# Residue replacements in an antibody Fv against a Corynebacterium DUF4258 protein

The target was a DUF4258 domain-containing protein from Corynebacterium.

Target sequence: MTSELVLTAHARRRMRQRGISQNEILQVLRDPETRFPGKSPGTTQYRKKLGNVICVVAVDDEYPWKIVTVFSVEEGF

Starting Fv, numbered sequentially along each chain: VH: EVQLQESGPGLVKPSQSLSLTCTVTGYTITRSAEWNWLRQLPGNKLEWMGYIYSNGETSYNPSLKRRISITRDTSKNQFFLQLNSVTTEDTATYYCARSSPKYGFGMDYWGQGTSVTVSS VL: DIQMTQTTSSLSASLGDRVTISCRASQDVYSFLNWYQQKPDGTVKLLIYYASKLQSGVPSRFSGSGSGTDYSLTISNLDQDDIATYFCQQGFYFPPTFGGGTKLEIK

All structures and effects described here were predicted by modelling, and none was tested in the laboratory.

## 1. VL Y30L

Binding after VL Y30L was predicted to be weaker. In the starting design, VL Tyr30 in CDR-L1 rested against target Phe77, whereas the leucine variant could not be placed reliably on the target. An aromatic ring may suit Phe77 better than a shorter, branched side chain. Tyrosine was retained.

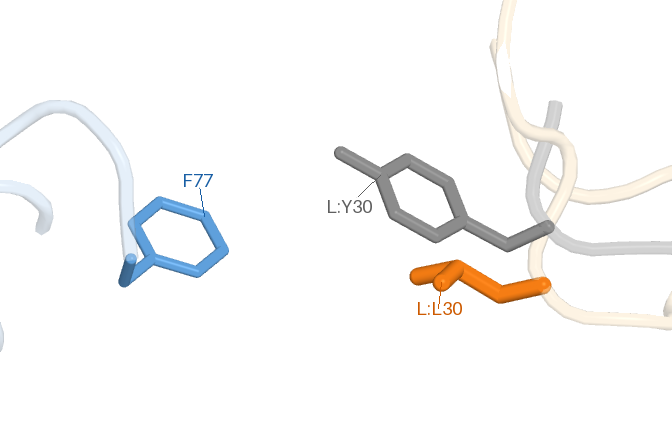
VL Y30L beside target Phe77, with the old side chain in gray, the new one in orange and the target in blue. Each close-up shows one of several predicted models, with close polar atoms joined by dashes; the text follows the consensus of the predictions, so the two can differ.

## 2. VH E57V

The VH E57V variant was expected to bind far more strongly than the starting design. VH Glu57 in CDR-H2 had lain against target Tyr63 and Trp65, with its negative charge close to that of target Glu4. Valine kept both aromatic contacts, so the gain probably came from relieving charge repulsion and offering the rings a nonpolar neighbour. This variant became the best design so far.

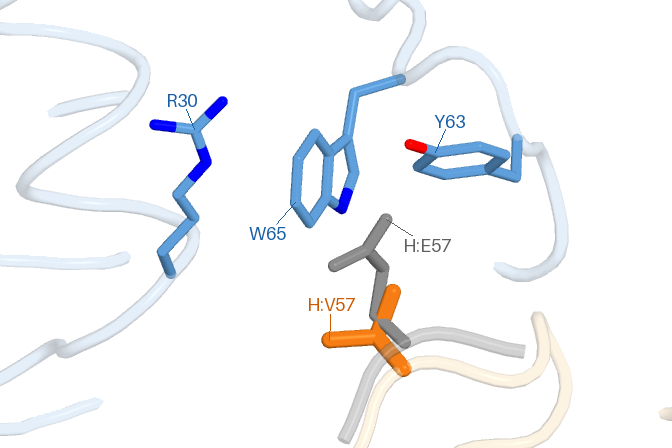
VH E57V with target Arg30, Tyr63 and Trp65.

## 3. VH N55D

For VH N55D, the computed direction of binding was sharply downward. VH Asn55 in CDR-H2 had contacted target Asp61 and Tyr63 and formed a hydrogen bond to the backbone of target Glu62. The variant gave no dependable binding geometry. Aspartate lacks the amide hydrogen-bond donor of asparagine, and its charge was probably repelled by this acidic loop. The replacement was discarded.

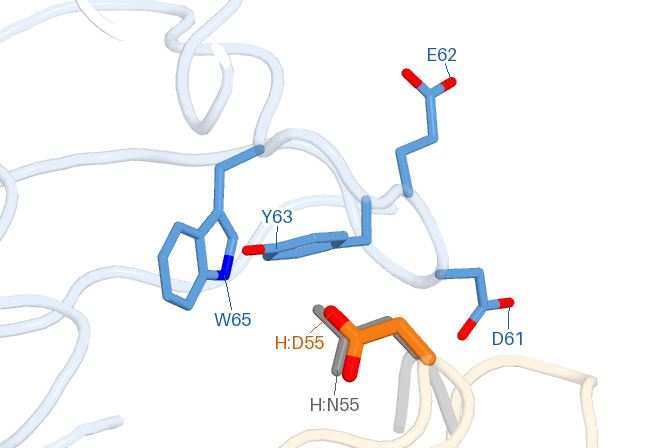
VH N55D overlaid on the earlier design's pose, with target Asp61, Glu62, Tyr63 and Trp65.

## 4. VH F105L and VL F32L

Predicted affinity for the variant combining VH F105L and VL F32L went down. VH Phe105 in CDR-H3 had covered target strand residues Arg35, Phe36, Pro37 and Thr44, of which leucine reached only Arg35. In CDR-L1, VL Leu32 preserved the contact with target Phe36.

Contacts also shifted elsewhere: VH Ser54 and VH Asn55 lost their hydrogen bonds to the acidic loop, while new packing appeared, including VH Tyr53 against target Trp65. Reduced coverage of the strands was a plausible cause, although neither replacement was examined alone. Neither was kept.

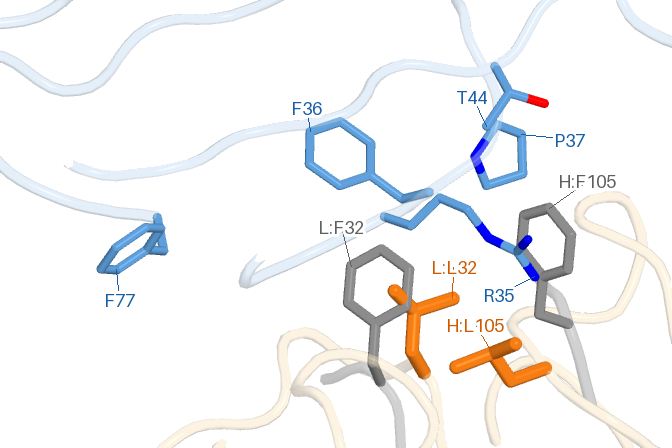
VH F105L and VL F32L with target Arg35, Phe36, Pro37, Thr44 and Phe77.

## 5. VL F32R

Modelled binding after VL F32R was much weaker. VL Phe32 had leaned on target Phe36, and with arginine the complex had no well-defined arrangement. A charged group was probably costly to accommodate at this hydrophobic contact, and phenylalanine stayed.

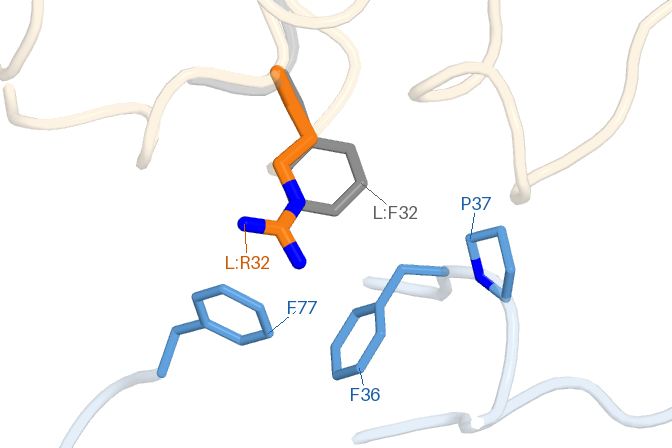
VL F32R superimposed on the earlier design's pose, with target Phe36, Pro37 and Phe77.

## 6. VH R31W and VL F92A

The variant carrying VH R31W and VL F92A was expected to bind more weakly than the best design so far. VH Arg31 in CDR-H1 had only grazed target Asp61, and tryptophan found no stable partner. VL Phe92 in CDR-L3 had packed against target Thr34, Phe36 and Phe77, with a backbone hydrogen bond to Thr34. Alanine made only marginal contact with target Glu33, Thr34 and Arg35.

VL Tyr93 gained a contact with target Thr34, but VH Asn55 lost its hydrogen bond and VH Val57 its contact with target Tyr63. The loss of bulk at VL position 92 seemed the likelier cause, though the two effects could not be separated. Both replacements were dropped.

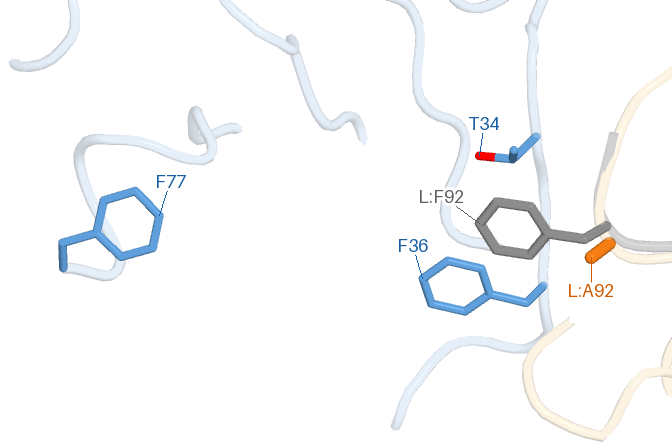
VL F92A with target Thr34, Phe36 and Phe77.

## 7. VL F32M

For VL F32M, computed binding showed no clear movement in either direction. Methionine lay against target Phe36 as phenylalanine had, suggesting that a flexible nonpolar side chain could stand in for the ring here. The best design so far was unchanged.

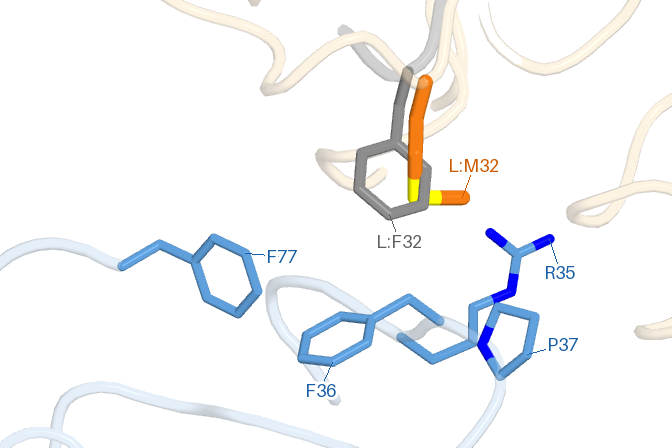
VL F32M with target Arg35, Phe36, Pro37 and Phe77.

## 8. VH S32G and VH N55D

Predicted affinity for the variant with VH S32G and VH N55D fell steeply. The backbone of VH Ser32 in CDR-H1 had been hydrogen-bonded to target Asp61, and VH Asn55 had engaged the same loop. No reliable complex emerged for the variant. Because VH N55D alone had caused a large decline, it could account for this result, leaving the effect of glycine unknown. Neither replacement was carried forward.

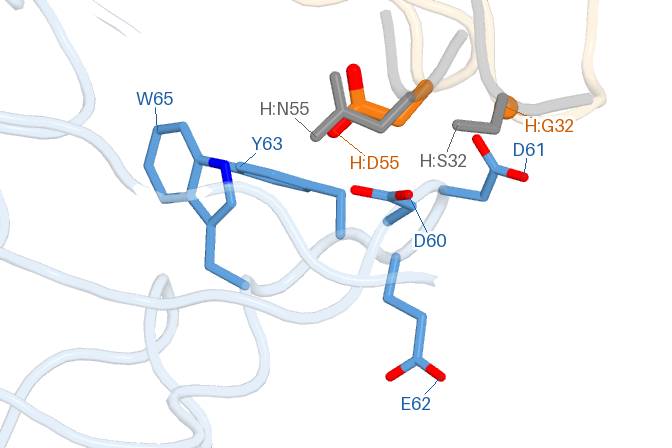
VH S32G and VH N55D overlaid on the earlier design's pose, with target Asp60, Asp61, Glu62, Tyr63 and Trp65.

## 9. VH F105E

Binding after VH F105E was predicted to be far weaker. The phenylalanine ring had spanned target Arg35, Phe36, Pro37 and Thr44, whereas the position of the glutamate variant on the target was uncertain. Despite the positive charge of target Arg35, this patch appeared to favor broad packing over an acid, perhaps because the arginine already formed a salt bridge with VH Glu34. Glutamate was not adopted.

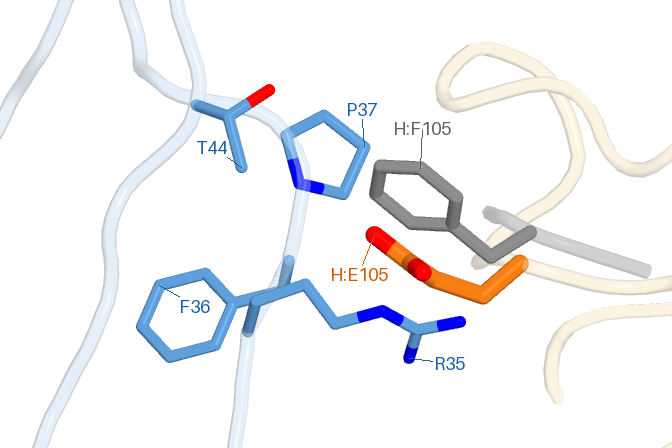
VH F105E superimposed on the earlier design's pose, with target Arg35, Phe36, Pro37 and Thr44.

## 10. VH N55L

The VH N55L variant was expected to show weaker binding than the best design so far. Leucine packed against target Tyr63 and Trp65 but gave up the contact with target Asp61 and the hydrogen bond to the Glu62 backbone. VH Val57 also lost contact with target Tyr63, while VL Phe94 gained packing against target Glu33. The new packing apparently did not make up for the polar interaction of the amide, and asparagine was retained.

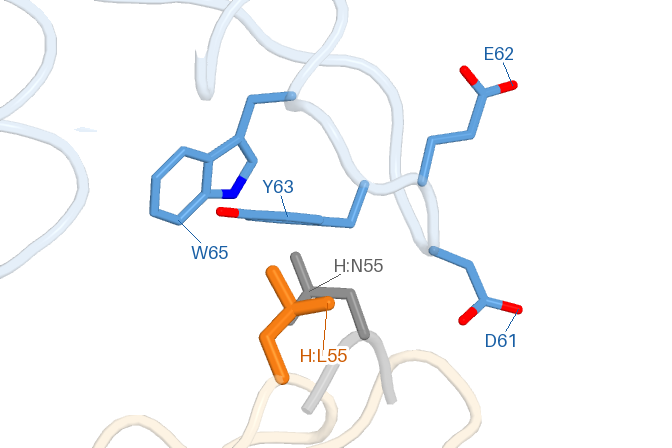
VH N55L with target Asp61, Glu62, Tyr63 and Trp65.

## 11. VH F105Y

With VH F105Y, computed binding moved strongly upward. Tyrosine preserved the contacts with target Arg35, Phe36 and Pro37, though not with Thr44, and VH Asn55 gained packing against target Glu62. The result was consistent with a preference for an aromatic ring, but no hydrogen bond from the added hydroxyl to the target was seen, and the contacts did not explain the size of the gain. The replacement joined VH E57V in the best design so far.

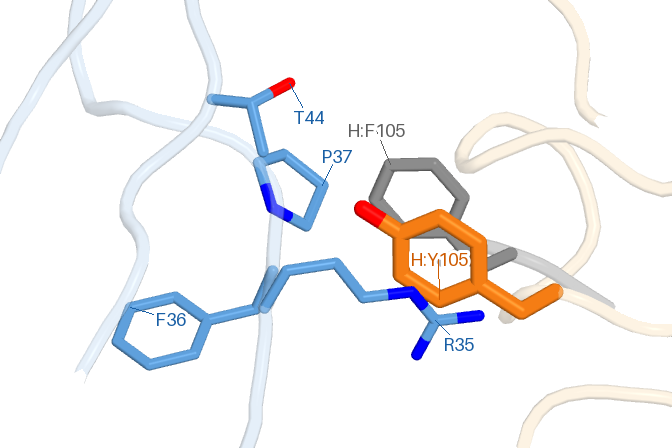
VH F105Y with target Arg35, Phe36, Pro37 and Thr44.

## 12. VH S32N

Predicted affinity for the VH S32N variant stayed about the same. Serine had hydrogen-bonded to target Asp61 through both backbone and side chain. Asparagine kept the backbone bond, packed against target Asp60 and Asp61, and directed its side-chain bond to Asp60, while VH Tyr53 lost its own bond to that residue. The gains and losses probably cancelled, and serine remained.

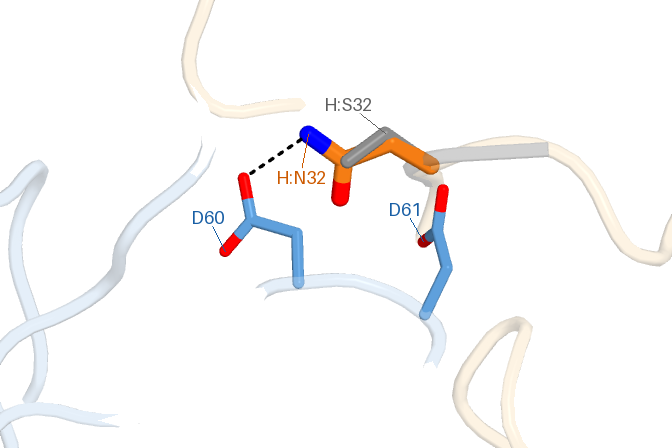
VH S32N with target Asp60 and Asp61.

## 13. VH Y105D and VL F92I

Modelled binding after VH Y105D and VL F92I was much weaker. VH Tyr105 had covered target Arg35, Phe36 and Pro37, and VL Phe92 had met target Thr34, Phe36 and Phe77. The variant could not be positioned with any certainty. The earlier result with glutamate pointed to the acid at VH position 105, but a contribution from isoleucine could not be excluded. Both replacements were set aside.

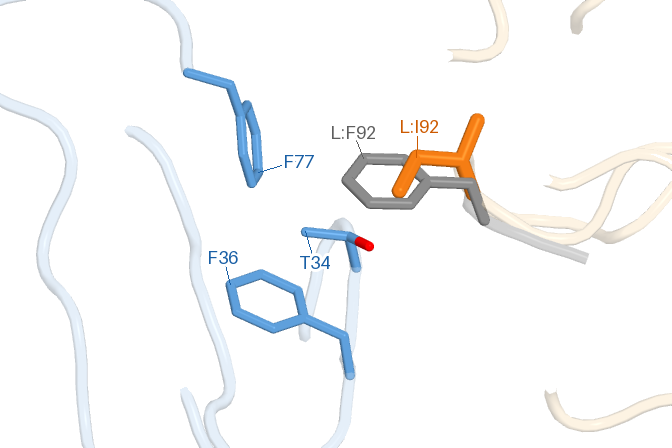
VL F92I overlaid on the earlier design's pose, with target Thr34, Phe36 and Phe77.

## 14. VH T58M

The VH T58M variant was expected to bind roughly on par with the best design so far. VH Thr58 in CDR-H2 had only brushed target Arg30, and methionine made no persistent contact. The position seemed too peripheral to matter much, and threonine was kept.

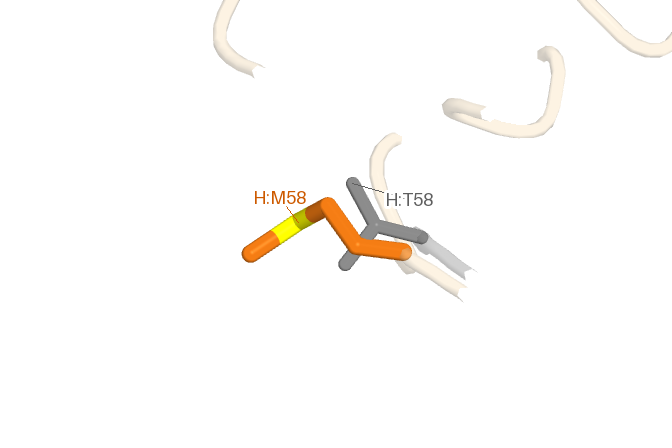
VH T58M, with no target residue near enough to be drawn.

## 15. VL Y30F

For VL Y30F, computed binding remained essentially level. Phenylalanine met target Phe77 as tyrosine had. Together with the decline for leucine, this suggested that the ring mattered and the hydroxyl was dispensable. Tyrosine stayed in place.

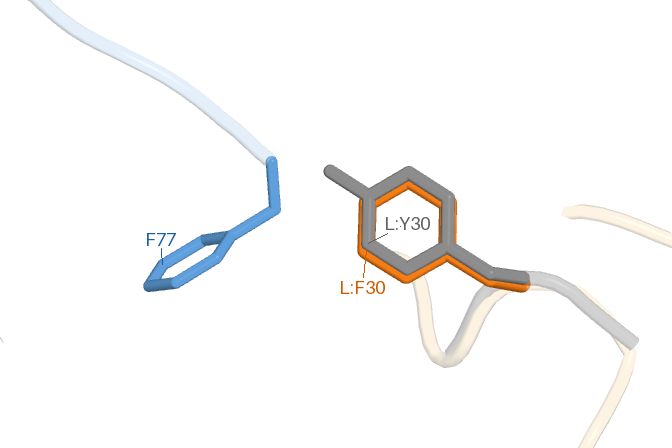
VL Y30F with target Phe77.

## 16. VL F92L and VL P96I

Predicted affinity for the variant pairing VL F92L and VL P96I, both in CDR-L3, went up. VL Leu92 maintained packing against target Thr34 and Phe77 but lost the Phe36 contact and the backbone hydrogen bond to Thr34. VL Ile96 lightly touched target Arg35, whereas proline had made no steady contact.

VL Tyr93 gained packing against target Thr34, although this had also occurred in variant 6, where predicted binding fell. The contacts therefore did not readily explain the improvement. Removing proline may have let the loop settle differently, but neither replacement could be credited alone. Both were carried forward.

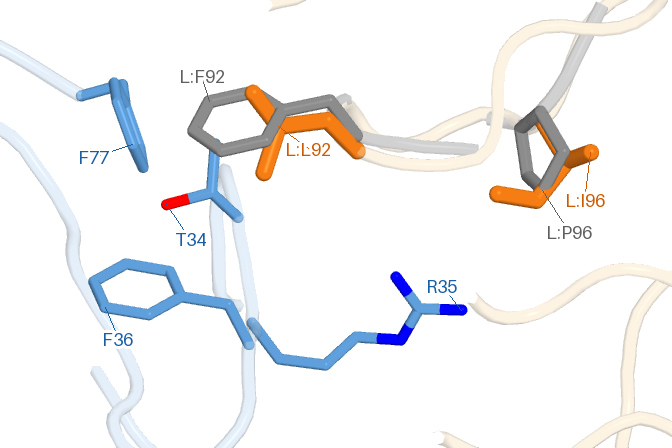
VL F92L and VL P96I with target Thr34, Arg35, Phe36 and Phe77.

## Final design and target preferences

The best design overall carried VH E57V, VH F105Y, VL F92L and VL P96I. Its interface was modelled with confidence, and it was predicted to bind far more strongly than the starting Fv.

Final sequence: VH: EVQLQESGPGLVKPSQSLSLTCTVTGYTITRSAEWNWLRQLPGNKLEWMGYIYSNGVTSYNPSLKRRISITRDTSKNQFFLQLNSVTTEDTATYYCARSSPKYGYGMDYWGQGTSVTVSS VL: DIQMTQTTSSLSASLGDRVTISCRASQDVYSFLNWYQQKPDGTVKLLIYYASKLQSGVPSRFSGSGSGTDYSLTISNLDQDDIATYFCQQGLYFPITFGGGTKLEIK

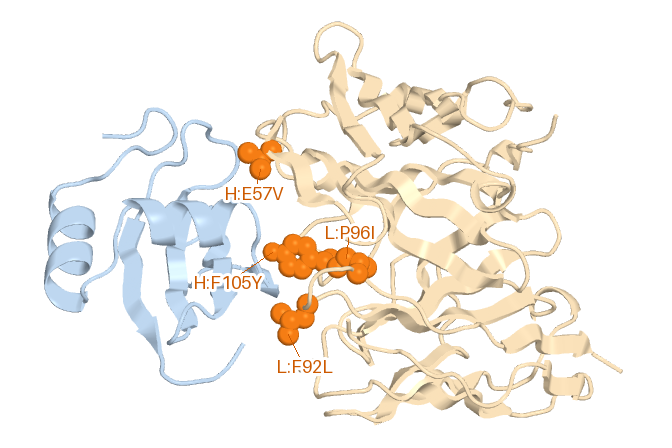
The final complex, with the target in pale blue, the binder in pale orange and the side chains that differ from the start as orange spheres.

On the target's strands and nearby Phe77, the predictions favored aromatic and nonpolar side chains. VH position 105 did best with a ring, especially tyrosine, over target Arg35, Phe36 and Pro37. VL position 30 accepted tyrosine or phenylalanine, VL position 32 accepted phenylalanine or methionine, and leucine served at VL position 92 when paired with VL Ile96. Target Arg35 was also held by the VH Glu34 salt bridge, the VL Gly91 backbone and packing from VL Phe94, none of which was varied.

At the target's acidic loop, Asp60 to Glu62, the predictions favored neutral hydrogen-bonding residues: asparagine at VH position 55 and serine or asparagine at VH position 32, alongside the unvaried VH Ser54. Next to target Tyr63 and Trp65, nonpolar valine was preferred at VH position 57. The predictions argued most strongly against acids at VH positions 55, 57 and 105 and arginine at VL position 32, and also against leucine in place of the VH Asn55 amide or the VL Tyr30 ring.